Researcher: This site on a MarR family DNA-binding transcriptional regulator from Actinomycetes sets charged side chains around glycines and alanines, which offer little to grip beyond backbone. How does an antibody Fv handle both?

The target is: MASAPPRPTPSLLYAVKRLELAIRARLDEMLRGSGVTTPQYTALTVLEHRDGITAAQLARDSFVTPQAMADLIHALDRRHLIRRAVNPGNKRELLIYLTDEGRALLGAYAEAVAALEHHMVSALSAEQAEVFRAALTASWTTLNPPRSRTPAGGALRATAG

The starting Fv is: VH: QVQLVQSGAEVKKPGASVKVSCKAFGYTSNDYIMHWVRQAPGQGLEWVGWINFDNGEINYAQKFQGRVTMTRDTSISTAYMELSRLRSDDTAVYYCARQPVKLPGLDIWGQGTMVTVSS VL: DIQMTQSPSSVSASVGDRVTIACRASESVSYVLNWYQQRPGKAPQLLIYAATRLHSGVPSRFSGSGSGTDFTLTINSLQPEDFATYYCQQGYGGIVTFGGGTKLEIK

Structure prediction before any mutation:
């Protein structure tokens, strides 16, 4: 009985990165001509689930540095996709809100994003897809201890770059 | 109010090139995509391509690849479309039309530029 | 490229009528579908964007519906100024395609 030797299993870190890059490429293609980048779109999806958060909270959930988030917020604000308002409970703090225009942009691509997710897991059974979701969530939570109160897993329907 | 004003009508011979300009007036930022759309006499609308006015990224319809060049000059709020190696079936009205980032439709159109290609 | 099939190619109707125009994409465009009105000798004007959203200044007798591959423009209670040609347009993925147009004529 002749068989090829088993190939080494790639590390989970490598596997997650490869999947993230593939998702990013599909979102970049989808959003071409929309006027927004994938990181900008991801930030809008975070706001759709958690309106009225700080720039620091948005940066964490959108996987960008604080410096990159400042540029991203400026771009989104200039384009009227977000608005900022002083936190009534802390006047030194600005909260970021999604505008109706931002919601319209998200809505224009909502079916395509849902289809991308469905396609991504199309080789999985429904049970396997739920296990996959749970494993990703648990792994993320382990790397981000409970100081975070945001539902980060739920806000990541579209992949951030 | 925002409006797009295009350069005047052109008559060209086959094999020549034409360059149409489209100047934006009013309060405009660079945060929009400028499309070019043509309409042959008695026919429907045909997309030629777009240019992102902010960063200069382009995308051309496959039919025009290799014959069209789109540019912009942000200092004078003007977009340009140049079509080379003209032939009689390029006879059409050429429109510029703006897609603002906040709205995925073409919300403001130029008046159109008639380009006639005849020997 | 995604092909857009628009039907009917023409329709005759009277003032006060309700008219429905259909547009079908060869593959899904999500909600990235817009509708335009073109009066004779004029540039097109945006009516509906993102499949269902009424553009500012457009009368409420116009409405859009659908997503994915099948889209509909409805005009309730036609007015004399509505006799024009209508185009759908998809922009998914940065490639733009127009439907063939529907000419709406007075009966």
């Amino acid at each position: 009985m002749a068989s090829a030797p088993p190939r080494p299993t790639p590390s989970l870190l490598y596997a997650v990165k490869r999947l993230e890059l593939a998702i990013r490429a599909r979102l970049d293609e989808m959003l071409r001509g929309s006027g927004v980048t994938t990181p900008q779109y991801t930030a809008l999806t975070v706001l759709e689930h958690r309106d009225g958060i700080t720039a620091a909270q948005l940066a964490r959930d959108s996987f960008v540095t604080p410096q990159a988030m400042a540029d991203l917020i400026h771009a989104l604000d200039r384009r009227h996709l977000i608005r900022r308002a002083v936190n009534p409970g802390n006047k030194r703090e600005l909260l970021i809100y999604l505008t109706d225009e931002g919601r319209a942009l998200l809505g224009a691509y909502a079916e395509a994003v849902a289809a991308l997710e469905h396609h991504m897991v199309s080789a999985l059974s429904a049970e396997q897809a739920e296990v996959f979701r749970a494993a990703l969530t648990a792994s993320w939570t382990t790397l981000n201890p409970p100081r975070s109160r945001t539902p980060a897993g739920g806000a990541l329907r579209a992949t951030a770059g | 109010q925002v409006q797009l004003v295009q350069s005047g009508a052109e008559v060209k011979k086959p094999g020549a090139s034409v360059k149409v300009s489209c100047k934006a007036f009013g309060y405009t930022s660079n945060d929009y995509i400028m499309h070019w759309v043509r309409q042959a006499p008695g026919q429907g609308l045909e997309w030629v391509g777009w240019i992102n006015f902010d960063n200069g990224e382009i995308n051309y319809a496959q039919k025009f690849q290799g014959r069209v060049t789109m540019t912009r000059d942000t200092s004078i709020s003007t977009a340009y479309m140049e079509l080379s190696r003209l032939r009689s079936d390029d006879t059409a009205v050429y429109y510029c039309a703006r897609q603002p980032v906040k709205l995925p439709g073409l919300d403001i159109w130029g008046q159109g530029t008639m380009v006639t290609v005849s020997s | 490229d995604i092909q857009m099939t628009q039907s009917p190619s023409s329709v005759s109707a009277s003032v006060g009528d309700r008219v429905t125009i259909a547009c079908r994409a060869s593959e899904s465009v999500s909600y990235v579908l817009n509708w335009y009105q073109q009066r004779p000798g004029k540039a097109p004007q945006l009516l509906i964007y993102a499949a269902t959203r009424l553009h500012s200044g457009v009368p409420s007798r116009f409405s859009g519906s659908g997503s994915g591959t099948d889209f509909t423009l409805t005009i309730n209670s036609l007015q004399p100024e509505d006799f024009a040609t209508y185009y759908c347009q998809q922009g998914y993925g940065g490639i733009v395609t127009f439907g063939g147009g529907t000419k709406l004529e007075i009966k």

Modeller: Its heavy chain, HC, covers the target's Arg32–Gly35 loop and forms salt bridges with Arg32, Arg78 and Arg79. Its light chain, LC, lies along the target helix around Ala108. Numbering is sequential along each chain. All structures and binding verdicts here are computed predictions, not measurements. Each step is compared with the reference, the best design so far.

Researcher: Does the HC Glu57→Trp variant hold the target more tightly?

Modeller: Seemingly not; its predicted grip loosens sharply. Glu57, in CDR-H2, forms a salt bridge with target Arg32, whereas the variant cannot be placed reliably. A bulky, uncharged indole probably fits poorly beside that arginine.

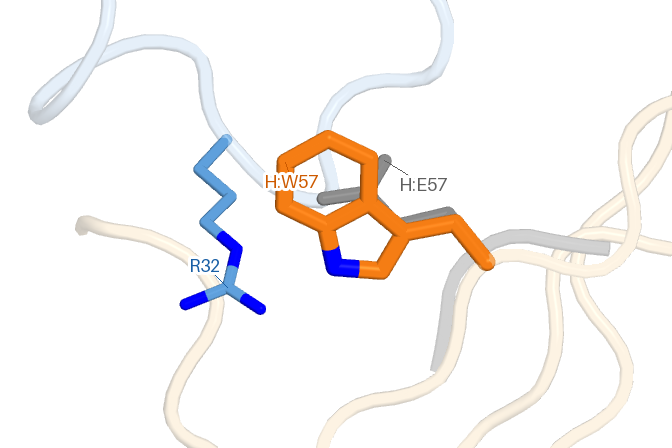
HC Glu57→Trp overlaid on the reference pose near target Arg32, with the old side chain gray, the new one orange and target residues blue. Dashes in these pictures mark polar contacts in a single prediction; the text counts only contacts that most of the models share.

Researcher: Is LC Tyr31→Val neutral for binding?

Modeller: No, it's predicted to be very detrimental. This CDR-L1 tyrosine rests against target Ala108, and their backbones share a hydrogen bond. With valine, no dependable arrangement emerges. Valine has the same backbone groups, so the trouble may be its shorter, wholly nonpolar side chain.

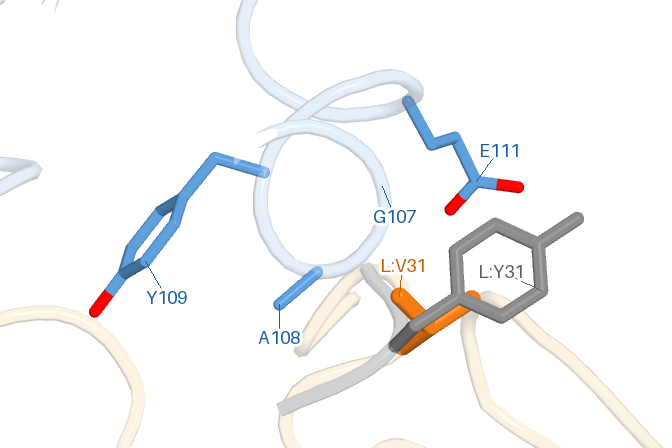
LC Tyr31→Val overlaid on the reference pose, with target Gly107, Ala108, Tyr109 and Glu111.

Researcher: What is the expected outcome of LC Arg53→Gly?

Modeller: Probably greatly diminished binding. Arg53, in CDR-L2, leans on target Ala104, and the variant's position is uncertain. Glycine removes that side chain and may also make the loop floppier.

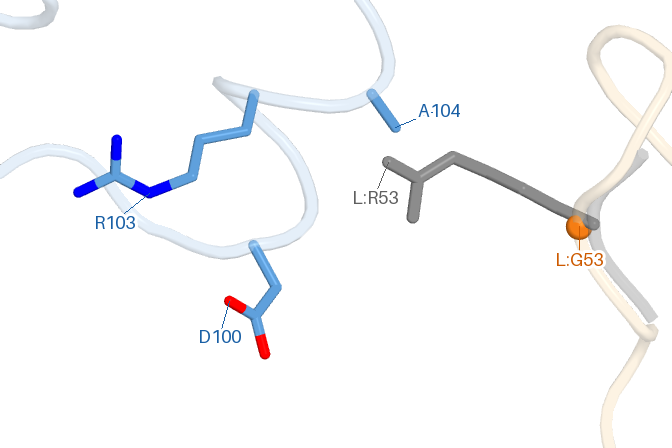
LC Arg53→Gly with target Asp100, Arg103 and Ala104.

Researcher: Does LC Tyr92→Ser give a tighter hold?

Modeller: Seemingly not; the predicted grip stays similar. The CDR-L3 tyrosine lies against target Met30, Tyr109 and Ala112, while serine only grazes Glu29. The binder shifts, losing hydrogen bonds to target Arg32 and Ala108, but LC Tyr31 gains packing against target Ala112 and Ala115, and HC Val101 trades target Arg79 for Val36. These changes may cancel out. The reference keeps tyrosine.

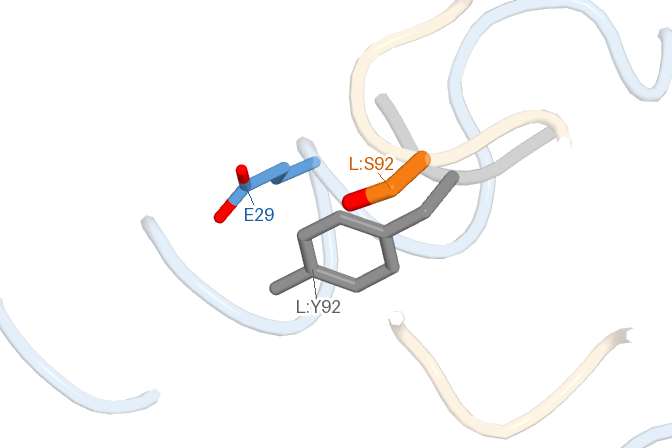
LC Tyr92→Ser near target Glu29, with the old binder overlaid on the new pose.

Researcher: Is HC Val101→Tyr a neutral substitution?

Modeller: Yes, roughly neutral in the prediction, so valine stays. This CDR-H3 residue contacts target Gly35 and Arg79, and tyrosine adds Val36. In the shifted complex, HC Lys102 pairs with target Glu101 and LC Arg53 engages target Gly107. However, the HC Glu57 salt bridge goes, along with hydrogen bonds to target Arg32 and Ala108. Apparently that bridge can be traded for other contacts.

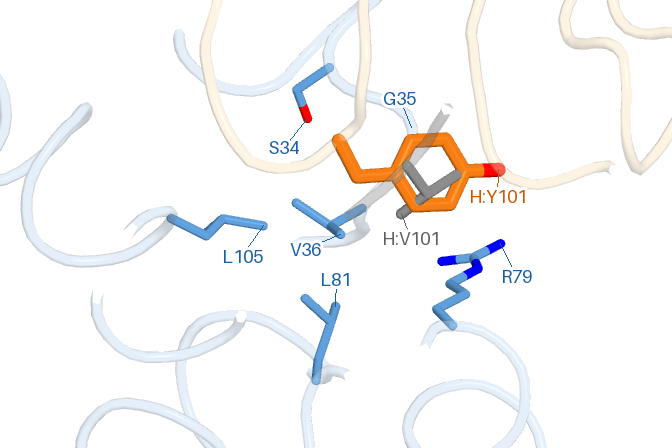
HC Val101→Tyr with target Ser34, Gly35, Val36, Arg79, Leu81 and Leu105.

Researcher: What should we expect from LC Tyr31→Leu?

Modeller: Much weaker predicted binding. Tyrosine's contacts with target Ala108 give way to an unresolved interface. Leucine is longer than valine and branches farther out, which suggests that a little more hydrocarbon reach is not enough.

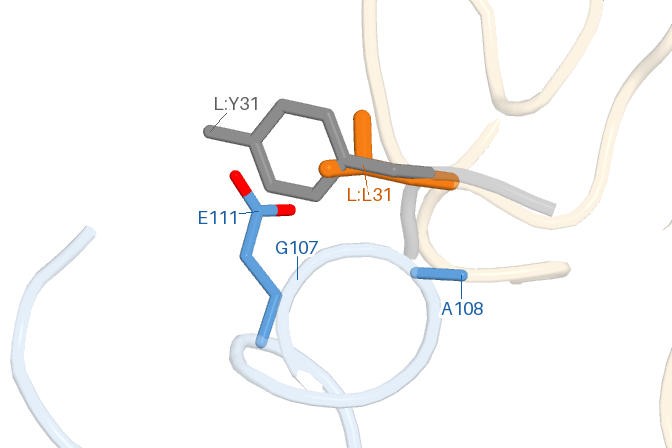
LC Tyr31→Leu with target Gly107, Ala108 and Glu111.

Researcher: Does the LC Gly93→Val variant hold on more firmly?

Modeller: Seemingly not; its modelled grip is far looser. Gly93, in CDR-L3, only brushes target Glu29, Met30 and Arg32, but neighbouring LC Gly94 bonds backbone to backbone with Arg32. The variant has no trustworthy placement. Valine may crowd this turn or disfavor a backbone shape that glycine allows.

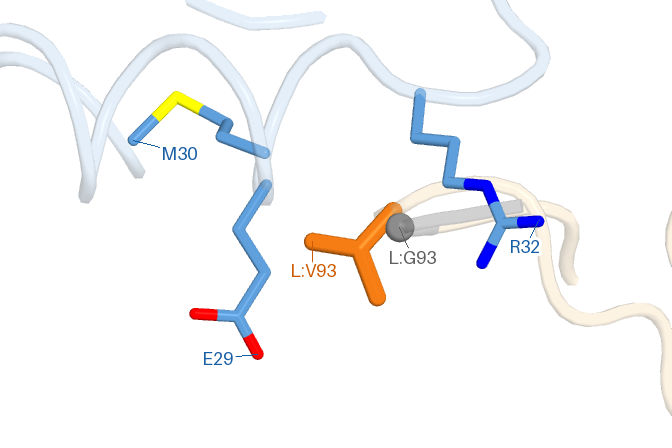
LC Gly93→Val overlaid on the reference pose, with target Glu29, Met30 and Arg32.

Researcher: Is HC Ile33→Gln neutral as far as binding goes?

Modeller: No, it's computed to be highly detrimental. Ile33, in CDR-H1, sits against target Gly33, and glutamine leaves the docking uncertain. A firm nonpolar side chain plausibly covers that exposed backbone better than a flexible amide, which is costly to strip of water.

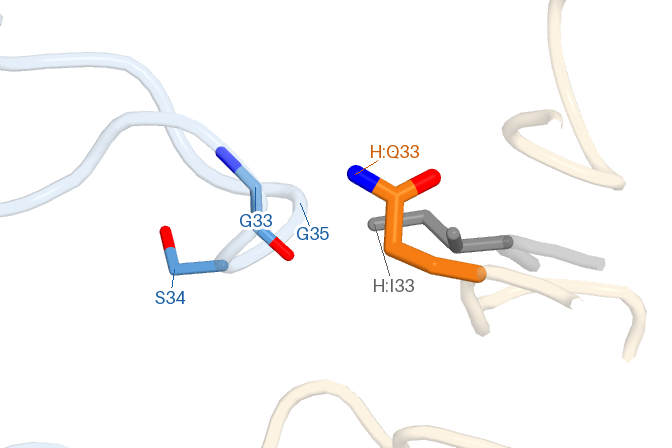
HC Ile33→Gln with target Gly33, Ser34 and Gly35.

Researcher: What is the expected result of LC Arg53→Tyr?

Modeller: Probably a large loss of binding. Arginine touches target Ala104, but no convincing complex forms with tyrosine. Since both glycine and a large ring fare badly, bulk alone seems insufficient. Arginine's reach and positive charge, near target Asp100, may be what counts.

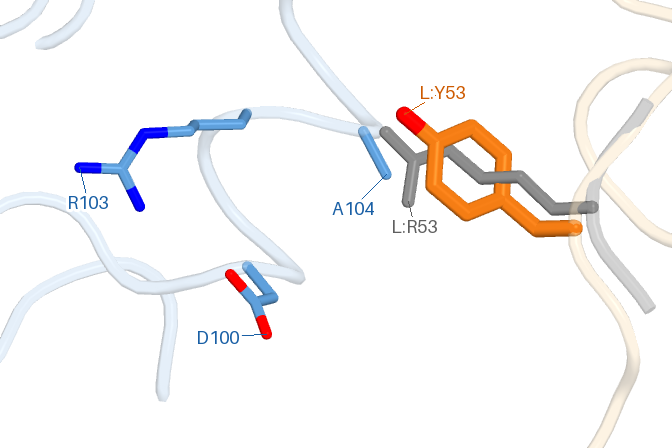
LC Arg53→Tyr with target Asp100, Arg103 and Ala104.

Researcher: Does LC Tyr31→Ile tighten the hold?

Modeller: Seemingly not; the predicted grip weakens greatly. Where tyrosine meets target Ala108, isoleucine's contacts cannot be assigned with confidence. Valine, leucine and isoleucine together suggest that purely aliphatic side chains are ill suited here.

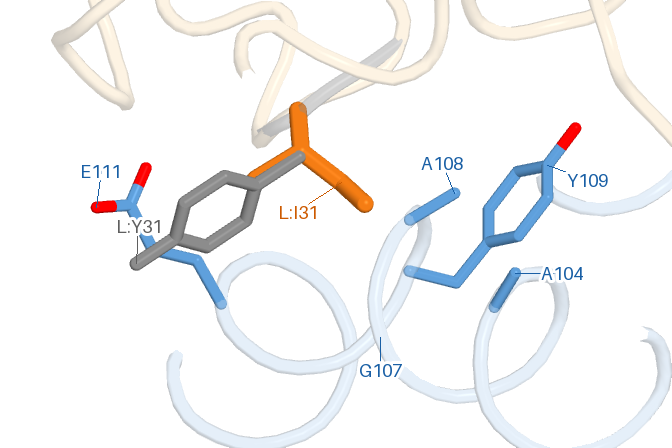
LC Tyr31→Ile overlaid on the reference pose, with target Ala104, Gly107, Ala108, Tyr109 and Glu111.

Researcher: Is LC Tyr31→Lys a neutral change?

Modeller: No, it's predicted to be strongly beneficial, and this variant becomes the reference. Lysine keeps both the backbone hydrogen bond and the packing with target Ala108, while HC Asp54 loses its salt bridge to target Arg79. Those contacts don't explain the gain. Like tyrosine, lysine is long with a polar tip, and its charge may complement nearby target Glu111, though no salt bridge appears between them.

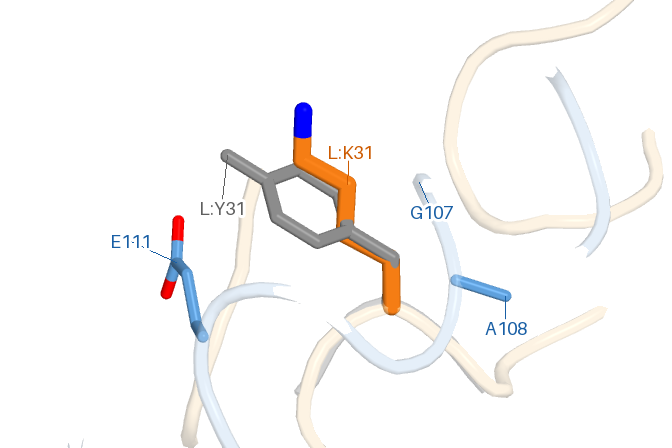
LC Tyr31→Lys with target Gly107, Ala108 and Glu111.

Researcher: With that lysine in place, what is expected of LC Ser30→Asn?

Modeller: Binding is predicted to fall steeply. In the reference, this CDR-L1 serine hydrogen-bonds to the backbone of target Ala108 and Ala112. Asparagine keeps the Ala112 bond and packs there, but loses Ala108. A small hydroxyl seems to fit this helix better than a longer amide.

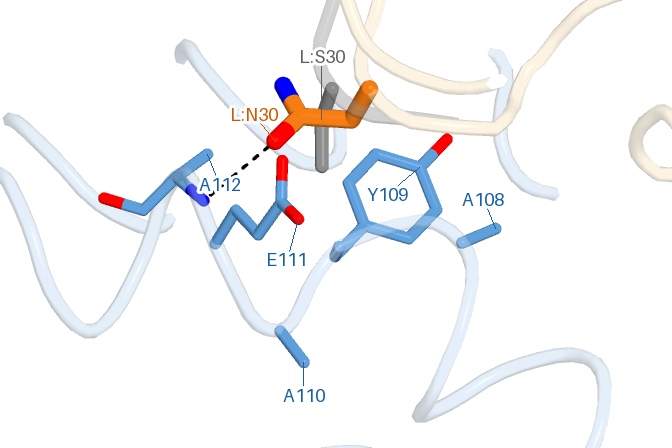
LC Ser30→Asn with target Ala108 through Ala112.

Researcher: Does the LC Tyr49→Arg variant hold on more tightly?

Modeller: Seemingly yes; predicted binding improves, and the substitution joins LC Lys31 in the reference. The framework tyrosine only skims target Ala104, and arginine makes no lasting target contact, so the effect is probably indirect. HC Val101 gains packing with target Val36 and a hydrogen bond from its backbone to target Arg79, which HC Lys102 now touches too. Meanwhile, LC Ser30 loses its bond to target Ala112, and LC Val32 leaves target Ala108.

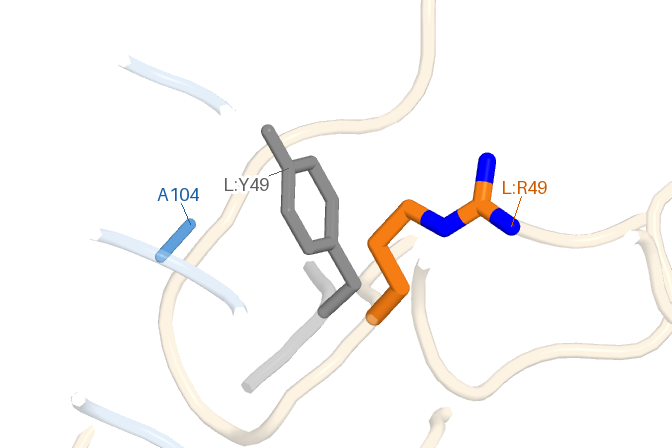
LC Tyr49→Arg with target Ala104.

Researcher: Is LC Ser30→Thr neutral for binding?

Modeller: No, the modelled effect is severely detrimental, so serine stays. Serine bonds to the backbone of target Ala108, while the threonine variant finds no reliable seat. Threonine retains a hydroxyl, so its extra methyl may be the obstacle. As with asparagine, there seems to be little spare room.

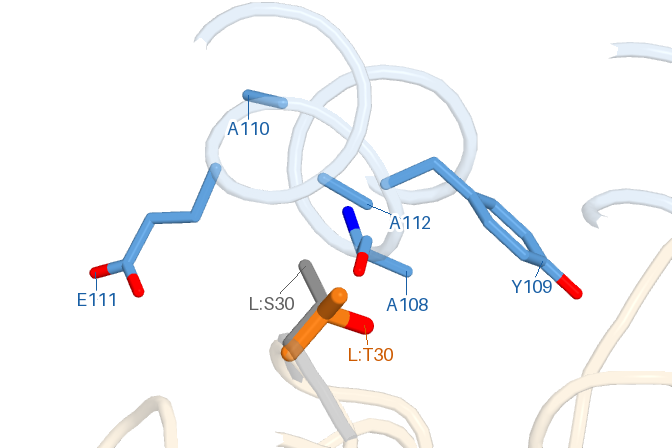
LC Ser30→Thr overlaid on the reference pose, with target Ala108 through Ala112.

Researcher: Which design ranks highest overall?

Modeller: The one carrying LC Tyr31→Lys and LC Tyr49→Arg. It is predicted to bind far better than the start, with a confidently modelled interface.

Its sequence is: VH: QVQLVQSGAEVKKPGASVKVSCKAFGYTSNDYIMHWVRQAPGQGLEWVGWINFDNGEINYAQKFQGRVTMTRDTSISTAYMELSRLRSDDTAVYYCARQPVKLPGLDIWGQGTMVTVSS VL: DIQMTQSPSSVSASVGDRVTIACRASESVSKVLNWYQQRPGKAPQLLIRAATRLHSGVPSRFSGSGSGTDFTLTINSLQPEDFATYYCQQGYGGIVTFGGGTKLEIK

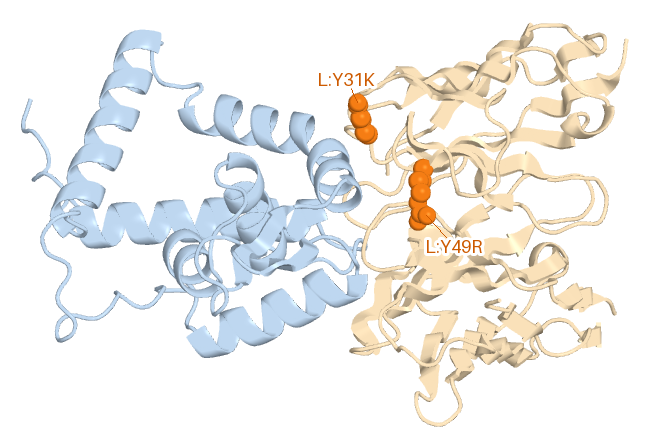
The whole final complex, with the target pale blue, the binder pale orange and side chains that differ from the start as orange spheres.

Researcher: What does this target want from a binder?

Modeller: Along the target helix, the predictions favor a small hydroxyl at LC 30 and a long, polar-tipped residue at LC 31, preferably lysine, both engaging Ala108. They favor arginine at LC 53, which in the final complex covers target Ala104 and pairs with Asp100, and at LC 49, apparently as indirect support.

At the target loop, they favor nonpolar HC Ile33 over Gly33, acidic HC Glu57 beside Arg32, and glycine at LC 93. The final interface also has HC Trp50 against that loop, HC Asp31 paired with target Arg79 and HC Lys102 with target Glu101, though no step varies these.

LC 92 tolerates serine and HC 101 tolerates tyrosine, each with a shifted pose and no clear gain. The predictions argue against aliphatic residues at LC 31, added bulk at LC 30, LC 93 or HC 57, an amide at HC 33, and giving up LC Arg53.